The target is a DNA-binding transcriptional regulator of the LysR family, from Pseudomonadota. Proteins of this family typically pair a DNA-binding domain with a domain that senses small molecules. The binder is a 74-residue miniprotein built mainly from two long helices joined by a short loop. Everything here, structures and outcomes alike, is computed rather than measured: "better" or "worse" binding means a prediction, and whether any of these designs really binds is unknown.

Target sequence: MSIRQLRTLVAIADGGSFNAAAQRLYITQSAVSMQMKALEVDMRAKLFDRASRPPVLNARGWRLVDEARQIIERYDALRLLASTSTAGLTGSLRLGVIPSVATHLLPQTLSRLRADHASLRIQVQSGLSPELAFKVESKALDVAIVTELERLDPAIVFEPISKEELKVVIHNDLARGSIADLLRAHPFIRFDPAMGVGRLIDATLRERRMPVNDFMEFDSIETMVRMVKLKLGVAIIPVGLFSFGSADELRSIPFNPPVHRRIGVVARRGMIDAPTVRAVTDAFEFFATASRTAAQVRSRKKQ

Starting binder sequence: GLTPEEKREIRREIAEDFRRDMKAAERQFKQNLRELAKAGVLTDNIRRVMLRSYERMLKRRQRYLLRALRAVRQ

Predicted structure:
């Protein structure tokens, strides 16, 4: 018997099937099945009605789930007791992140959280901002890092950790003009509208009645900047993630009034100040701020 | 208008930039996994999240490359 097997048993009970447990634990259904067979052998008892398709917990299985939860809790407490008294926060946290955060901030943040809170177990899932916010509302997640949404359930709180201004980026060789004129006169390199920043850009263009001449579509700011450097068109990107190899080929033009992308933390109102949520928020904010500050310092030194 | 020679040059540049960006993305992905493993936080869950995000990005960018090359040909 192992704690892993007990956690899998509980996941089956919570998700209602082997397949749901496999998805939640990010393992195969065959691995779930093997773990449950091993547990039944070790316990010398059947925990599932296998005549059923799919298999379901029998009465003994449900009673074992109740005890397994307590064993897992005491096991986690035992491991905490073995840690130093300065080990930090304990327990588990279900964290959602949008793909850009998963790529750019999550590795650094998880490493910092591990160093500061060795006994905190974090489970991560990736998704789109509306989906993650709903999972926080429905208690499937404890906290999520999302692009600011136009509308949130009143029980959900959004706390910003990064604010980046959207700007039109053009090659220096292009004639100067208003944003509206530039967007009309040149091919447009679009950020994928399925993504949060792309959605914001599209909403801004609609709201301000600025039609564009669609030419290309990407999901990488670096690729879009390279296309602008090749004089293939103009783009709209958040400043702060903009690669500044040199600013002598490109210039950026702010919207009037300015448009900002905000990324932040969503949590249920009663949880936003919980120590675990606060620790996650502070860690993400630290790395988001460090990245933005480096870009701003380079921009100011440009001349 | 672009001349046929200029269009060929731009298509070459687009393909090279794509290749460079994909190689850099692969290096960053591998580095991120190594850093998480070194920190003791690279669980099966986190590895799968990272891998799925990376694989989805690869597929999307290939589509955008092909679309961009077609657009310049015309």
């Amino acid at each position: 018997m192992s704690i892993r097997q007990l956690r899998t048993l509980v996941a089956i009970a919570d998700g209602g099937s082997f397949n749901a447990a496999a998805q939640r634990l990010y393992i195969t259904q065959s691995a779930v099945s093997m773990q449950m067979k091993a547990l039944e052998v070790d316990m010398r008892a059947k925990l599932f009605d296998r005549a059923s398709r799919p298999p379901v917990l029998n009465a003994r299985g449900w009673r074992l789930v109740d005890e397994a939860r307590q064993i897992i809790e005491r096991y986690d407490a035992l491991r905490l007791l073995a840690s130093t008294s300065t080990a930090g926060l304990t327990g588990s946290l279900r964290l959602g992140v949008i793909p850009s955060v998963a790529t750019h901030l999550l590795p650094q943040t998880l490493s910092r959280l591990r160093a500061d809170h060795a006994s905190l177990r974090i489970q991560v899932q990736s998704g789109l901002s509306p989906e993650l916010a709903f999972k926080v509302e429905s208690k499937a997640l404890d906290v999520a890092i999302v692009t600011e949404l136009e509308r949130l359930d009143p029980a959900i709180v959004f706390e910003p950790i990064s604010k980046e201004e959207l700007k039109v980026v053009i090659h220096n060789d292009l004639a100067r003009g208003s944003i509206a004129d530039l967007l009309r006169a040149h091919p447009f390199i679009r950020f994928d509208p399925a993504m949060g920043v792309g959605r914001l850009i599209d909403a801004t263009l609609r709201e301000r009645r600025m039609p564009v001449n669609d030419f290309m579509e990407f999901d990488s700011i670096e690729t879009m900047v390279r296309m602008v450097k090749l004089k293939l068109g103009v783009a709209i990107i958040p400043v702060g993630l903009f690669s500044f190899g040199s600013a002598d080929e490109l210039r950026s033009i702010p919207f009037n009034p300015p448009v900002h992308r905000r990324i932040g933390v969503v949590a249920r109102r009663g949880m936003i100040d919980a120590p675990t949520v606060r620790a996650v928020t502070d860690a993400f904010e630290f790395f988001a701020t460090a990245s933005r500050t480096a870009a701003q310092v380079r921009s100011r030194k440009k001349q | 208008g672009l001349t046929p020679e200029e269009k060929r040059e731009i298509r070459r540049e687009i393909a090279e930039d794509f290749r460079r960006d994909m190689k850099a993305a692969e290096r960053q992905f591998k580095q991120n996994l190594r850093e998480l493993a070194k920190a003791g936080v690279l669980t099966d869950n986190i590895r799968r999240v990272m891998l799925r995000s990376y694989e989805r990005m690869l597929k999307r960018r290939q589509r955008y490359l092909l679309r961009a090359l077609r657009a310049v040909r015309q």

The site on the target has two halves. One is a mostly greasy stretch with P99, A102, L106, P107 and L110, edged by S111 and R114 and continuing into the strand I122 to S126. The other is more charged: D192, E217, D219 and E222 are acidic, R226 is basic, and F215, F218, M227, L230 and L232 add greasy surface. In the starting model, the binder's helix 1 runs from target L232 and R226 to P107 and S111, while its helix 2 runs from target V124 back to D219 and F215.

Q: The first mutant carries I46Y and A68Y, both on the binder's helix 2. I46 sits against target L110 and V124, and A68 rests on target M216. Is this mutant predicted to be a worse binder than the best design so far, which is the starting design?

A: Yes, it is predicted to bind worse, so the starting design stays the best. The model doesn't place the mutant reliably, so its new contacts can't be read. Tyrosine is much larger than either old residue and may not fit, but the pair can't show which edit costs more.

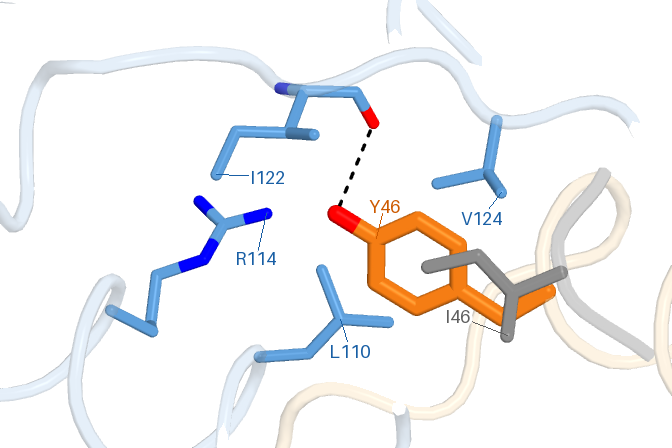
Close-up of I46Y near target L110, R114, I122 and V124, with the old side chain in gray, the new one in orange and the target's residues in blue. Here and below, any dashes link polar atoms that lie close in one sampled model; the text goes by what most predictions agree on, which may be fewer bonds.

Q: E35 lies on helix 1 and makes only slight contact with target S111. Assume E35I is introduced alone. Is binding to the target predicted to drop?

A: No, it's predicted to rise, and by a large margin. I35 now rests against target P107 and Q108. The likely reason is that a greasy side chain suits the neighborhood of a proline better than a charged one does. E35I is carried forward in the new best design so far.

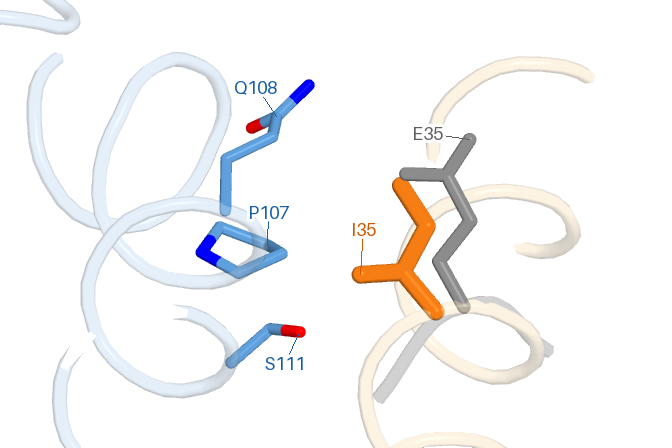
Close-up of E35I near target P107, Q108 and S111.

Q: The next mutant combines D17N, A39G and R61K. On helix 1, D17 hydrogen-bonds to target T223 and lies against R226, while A39 touches S111. On helix 2, R61 forms a salt bridge with target D219. Determine whether predicted binding rises after these edits.

A: No, it stays about flat, and the edits are not kept. N17 hydrogen-bonds to both T223 and R226 and also reaches M227. G39 keeps only light contact with S111 and R114, and K61 keeps the salt bridge with D219. The swaps are mild, and lysine preserves arginine's positive charge, which may be why little changes overall.

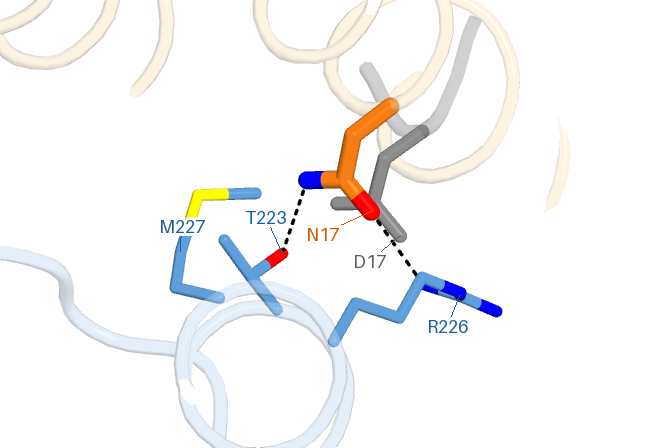
Close-up of D17N near target T223, R226 and M227.

Q: Now take D17A, D21F and Y64D together. D17 has the contacts just described. D21, also on helix 1, only grazes target S220 and T223. Y64, on helix 2, hydrogen-bonds to target D192 and spreads over D192, E217, F218 and D219. Does this mutant bind the target less well, by prediction, than the best design so far?

A: Yes, less well, so it is dropped. A17 still touches R226, but its hydrogen bond to T223 is gone. F21 lies against E222 and R226. D64 sits by F218 and T223 and hydrogen-bonds to T223 and to the backbone of D219, whose negative charge is close to its own. R61 also loses its salt bridge with D219. The contacts don't show which of the three edits is to blame.

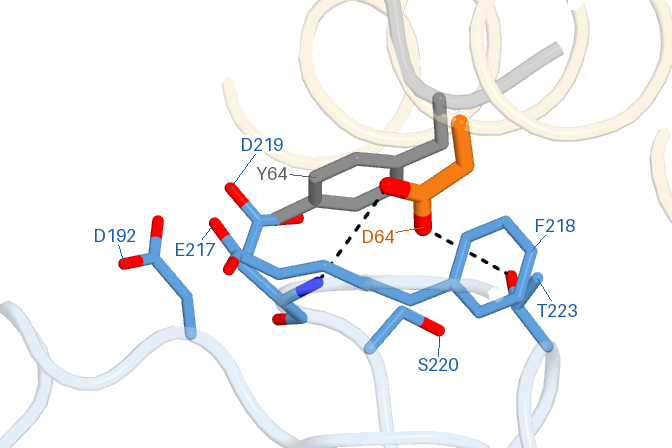
Close-up of Y64D near target D192, E217, F218, D219, S220 and T223.

Q: Y64D appears again, now with M57K and R63K, all on helix 2. M57 only brushes target D219, R63 has no lasting contact, and Y64 has the contacts given above. Is predicted binding better after these edits, or not?

A: Better, yes, and all three edits are carried forward. K57 finds no lasting partner, but K63 forms a salt bridge with D219. D64 hydrogen-bonds to S220 and to the backbone of D219 and S220, and lies against F218, D219 and T223. R60 and R61 give up their salt bridges with D219. Perhaps the positive charge of K63 helps offset the closeness of two acids, D64 and D219, though the trio can't prove it.

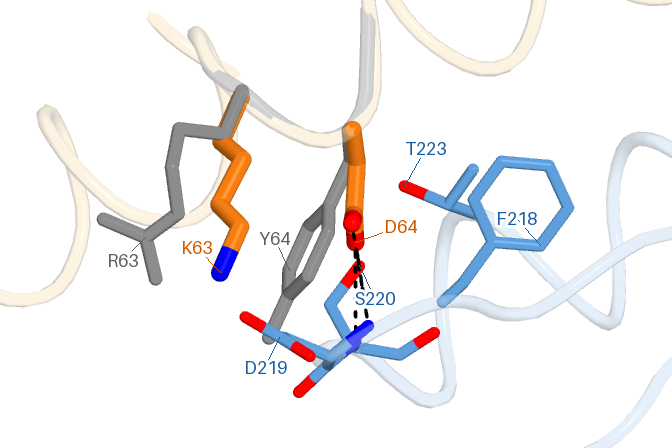
Close-up of Y64D and R63K near target F218, D219, S220 and T223, with the old binder laid onto the new pose.

Q: I10, near the start of helix 1, rests on target L232. What is the expected binding outcome of I10K, made alone?

A: Probably much diminished binding, so the edit is dropped. The mutant has no dependable modelled placement, so the lysine's contacts are unknown. A likely reason is that a charged side chain is a poor match for a leucine that had a greasy partner.

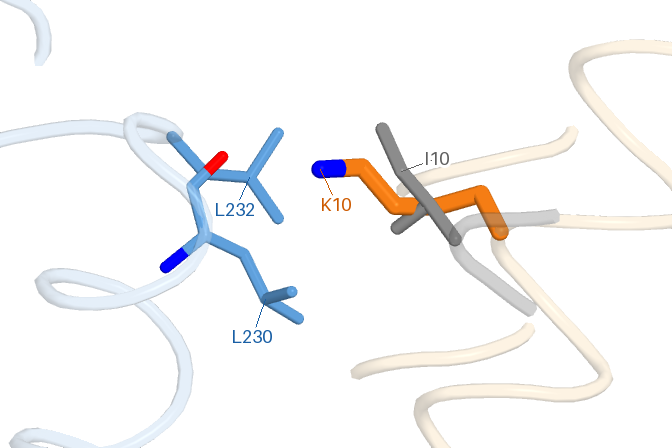
Close-up of I10K near target L230 and L232, with the variant laid onto the earlier design's pose.

Q: R48A and V49A are neighbors on helix 2. R48 has no lasting contact with the target, while V49 lies against target V124 and Q125. Is this mutant predicted to be a worse binder than the best design so far?

A: Yes, far worse, and it is not kept. Again the placement is too uncertain to read contacts from. Alanine offers less greasy surface than valine, which may matter beside V124, but R48A came along and could contribute.

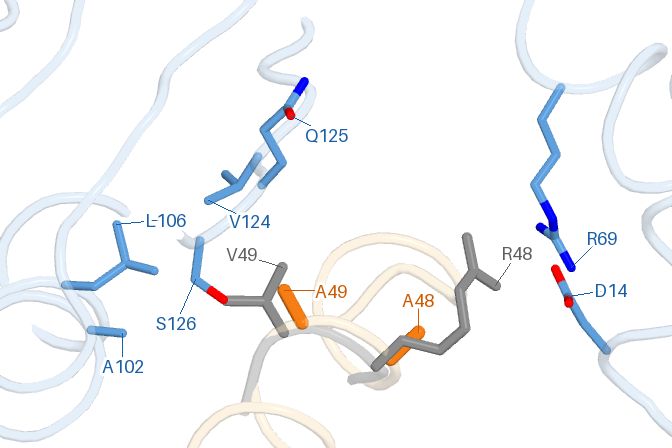
Close-up of V49A and R48A near target V124 and Q125, with the variant laid onto the earlier design's pose.

Q: V41, in the loop between the helices, touches target R114. R60, on helix 2, lies along target D219. Assume V41Q and R60Y are introduced. Is binding to the target predicted to drop?

A: Yes, it's predicted to drop, and the best design so far stands. Yet the contacts look no poorer: Q41 hydrogen-bonds to the backbone of L110 and touches L110 and R114, and Y60 still lies along D219. The contacts don't explain the loss, and the pair leaves open which edit causes it.

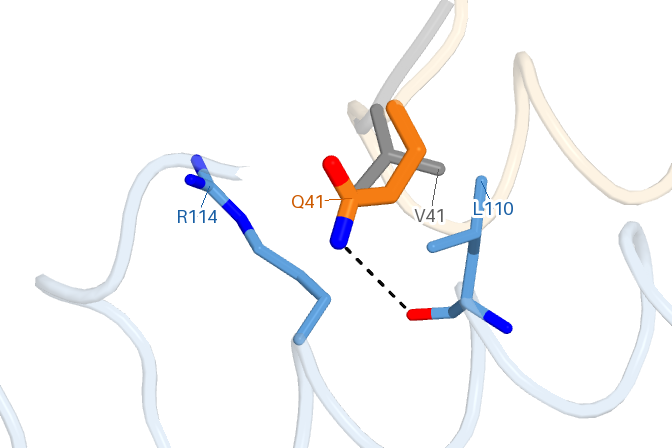
Close-up of V41Q near target L110 and R114.

Q: Two helix 1 edits come next, R20L and A39V. R20 sits near target R226, a positive charge facing another, and A39 touches target S111. Determine whether predicted binding rises after them.

A: No, it falls, and by a lot, so neither edit is kept. The new contacts can't be read, because the model has no settled placement. Removing R20's charge might have been expected to ease a repulsion, so the result is not obvious. Valine's extra bulk at position 39 is one possible cause, but not an isolated one.

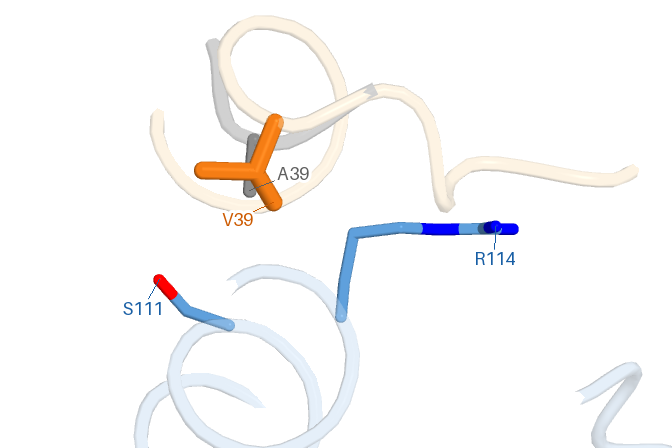
Close-up of A39V near target S111 and R114.

Q: L36, on helix 1, sits against target P107 and L110. D64, on helix 2, has the hydrogen bonds to D219 and S220 described earlier. Does the mutant with L36N and D64S bind the target less well, by prediction, than the best design so far?

A: Yes, much less well, and it is dropped. N36 hydrogen-bonds to S111 and to the backbone of P107, but no longer touches L110. S64 keeps only F218, and K63 loses its salt bridge with D219. The likely cost is a greasy contact lost at one end and polar contacts lost at the other, in shares that can't be separated.

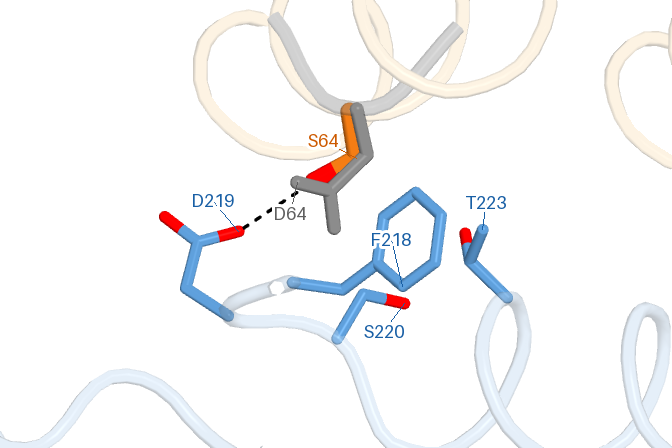
Close-up of D64S near target F218, D219, S220 and T223.

Q: V41L and I46L trade one greasy side chain for another. V41 touches target R114, and I46 sits against target L110 and V124. Is predicted binding better after these edits, or not?

A: Not better; about unchanged, so the edits are not carried forward. L41 reaches L110 as well as R114, and L46 keeps both of its old partners, while L36 loses its contact with L110. Similar size and greasiness probably explain the level result.

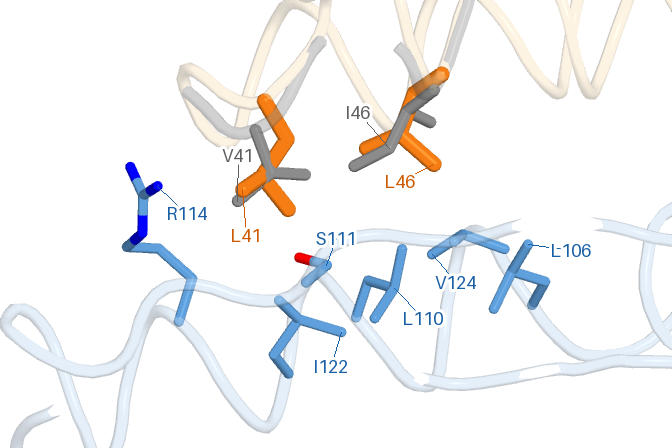
Close-up of I46L and V41L near target L110, R114 and V124.

Q: R52, on helix 2, has only a glancing contact with target S126. What is the expected binding outcome of R52E, which reverses its charge?

A: Probably about unchanged binding, and the edit is not kept. E52 has the same glancing contact with S126. With so little touching the target here, even a reversed charge seems to matter little.

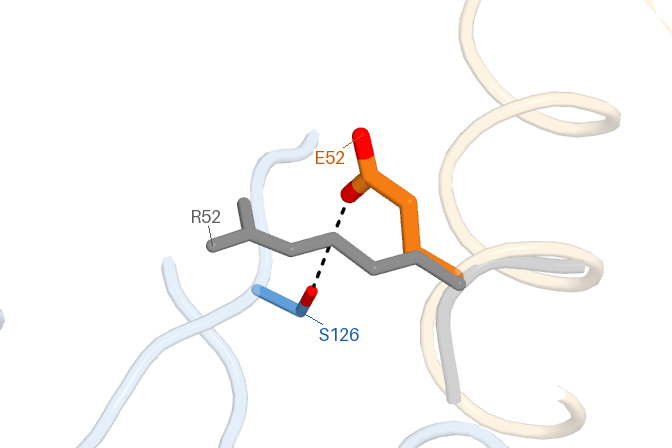
Close-up of R52E near target S126.

Q: This mutant has E13K on helix 1, with R61P and A68S on helix 2. E13 lies against target L230, R61 forms a salt bridge with target E222, and A68 touches target F218 and M227. Is it predicted to be a worse binder than the best design so far?

A: Yes, it is predicted to bind worse, and nothing is kept. K13 still touches L230, P61 has no lasting contact, and S68 keeps M227 but not F218. Proline tends to disrupt a helix, and position 61 is well inside one, so R61P is a plausible culprit, though the trio doesn't isolate it.

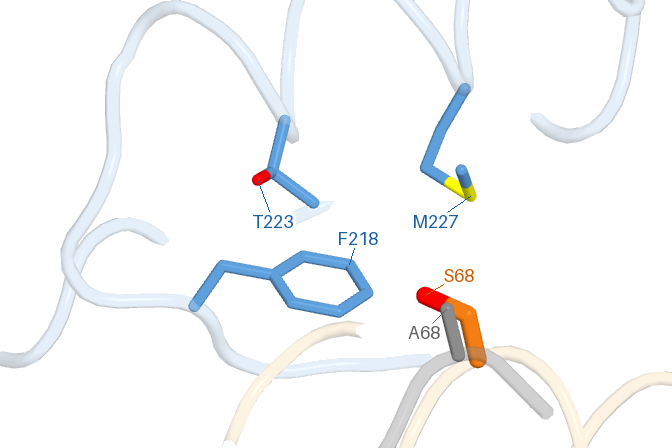
Close-up of A68S near target F218, T223 and M227.

Q: V41Q returns, this time alone. V41 still touches target R114 from the loop. Assume the edit is introduced. Is binding to the target predicted to drop?

A: Yes, it's predicted to drop, so V41 stays. As before, Q41 hydrogen-bonds to the backbone of L110 and touches L110 and R114. This time no second edit can share the blame. Perhaps the new hydrogen bond doesn't repay the cost of taking a polar side chain out of water.

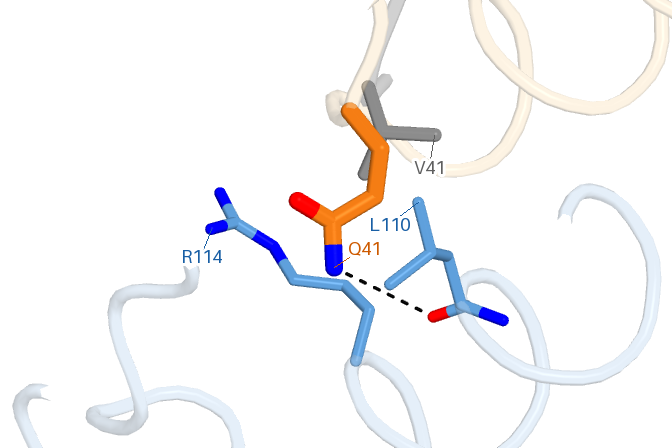
Close-up of V41Q near target L110 and R114.

Q: D21F, on helix 1, is paired with R60L, on helix 2. D21 has no lasting contact in the best design so far, and R60 lies along target D219. Determine whether predicted binding rises after these edits.

A: Yes, it rises, and both edits are carried forward. F21 now lies against E222, and L60 still lies along D219. S53 also gains contact with P99, while R61 loses its contact with E222. A large aromatic ring making contact where aspartate made none may help, but the gain belongs to the pair.

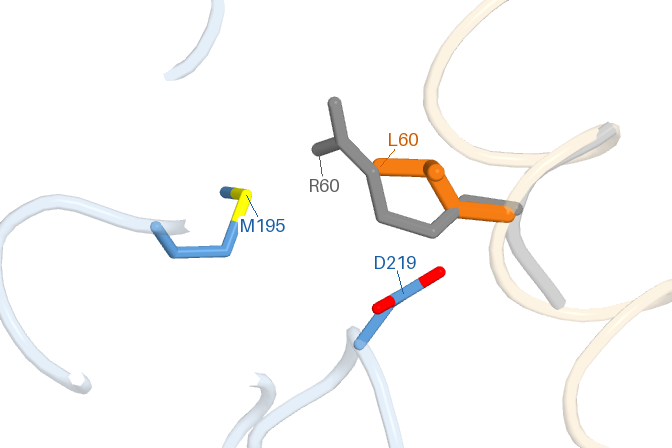
Close-up of R60L near target M195 and D219.

Q: R52L and D64G are both on helix 2. R52 has no lasting contact now, whereas D64 touches target F218, D219 and T223 and hydrogen-bonds to S220 and to the backbone of D219 and S220. Does this mutant bind the target less well, by prediction, than the best design so far?

A: Yes, far less well, so both edits are dropped. L52 has no lasting contact either. G64 has no side chain to form those hydrogen bonds and only grazes E217. I14 also loses M227 and L230. The loss of D64's contacts is the likeliest reason, although R52L was present too.

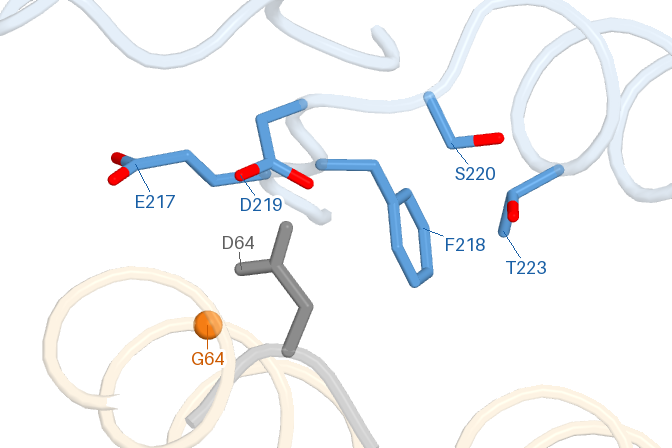
Close-up of D64G near target E217, F218, D219, S220 and T223.

Q: S53V, R61L and R67T all fall on helix 2. S53 touches target P99, R61 hydrogen-bonds to target T223, and R67 lies against target F218 and forms a salt bridge with D219. Is predicted binding better after these edits, or not?

A: Better, yes, and all three are kept. V53 touches A102 as well as P99, L61 only skims S220, E222 and T223, and T67 keeps F218. Elsewhere, K57 forms a salt bridge with E222 and E13 forms one with R226, while I10 loses its contact with L232. Valine's greasier side chain probably suits P99 and A102, but the trio shares the credit.

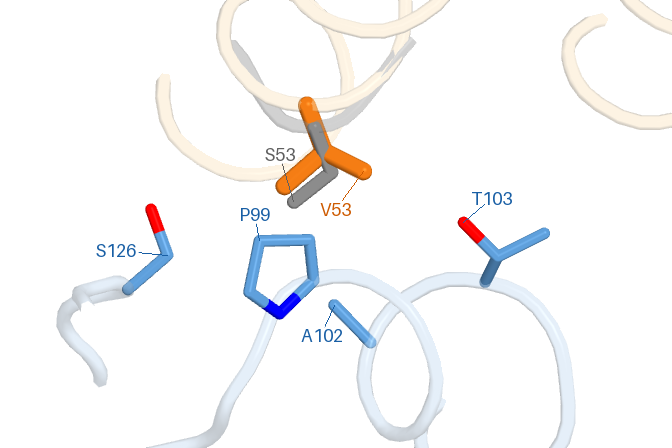
Close-up of S53V near target P99, A102, T103 and S126.

This last mutant is the best design of all, and it is predicted to bind far better than the starting design. It carries D21F, E35I, S53V, M57K, R60L, R61L, R63K, Y64D and R67T.

Final binder sequence: GLTPEEKREIRREIAEDFRRFMKAAERQFKQNLRILAKAGVLTDNIRRVMLRVYERKLKLLQKDLLTALRAVRQ

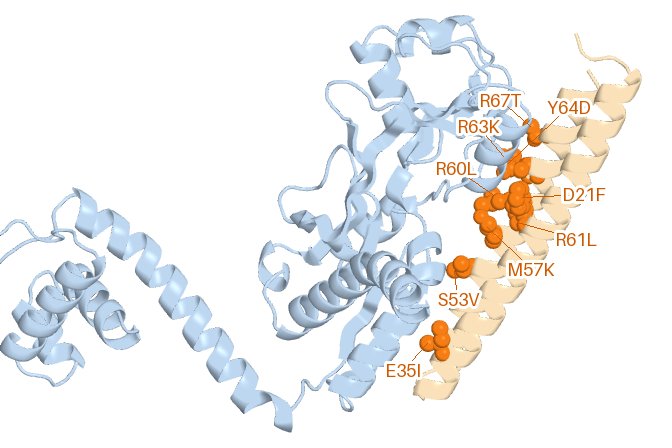
The whole final complex, with the target in pale blue, the binder in pale orange and the side chains that differ from the start as orange spheres.

Q: What does this target want from a binder?

A: The predictions favor greasy side chains facing the target's greasy half. The clearest case is position 35, where isoleucine in place of glutamate brought a large predicted gain by itself, beside P107. Leucine at 36, isoleucine or leucine at 46 and valine at 49 and 53 fit the same picture, though those positions were only tested in company. In the loop, position 41 favors valine, tolerates leucine and loses with glutamine, even when glutamine gains a hydrogen bond. Position 10 should not be lysine, although I10's contact with L232 is absent from the final model.

Around D219 and S220, the predictions favor a mix. Aspartate at 64 supplies hydrogen bonds, and serine and glycine there both came with large predicted losses, each alongside another edit. Lysine at 63 pairs with D219, and lysine at 57 pairs with E222 in the final model. More positive charge isn't always needed: leucine at 60 and 61 and threonine at 67 arrived in improved designs. Phenylalanine at 21 is less certain, since it appeared in one losing group and one winning pair.

On helix 1, acidic residues at 13 and 17 suit the basic R226, though asparagine at 17 held level in its group. Small residues look safest at 39 and 68, where larger ones came only in losing pairs. Proline at 61 is best avoided. Position 52 appears largely free, as its charge could be reversed with little predicted effect.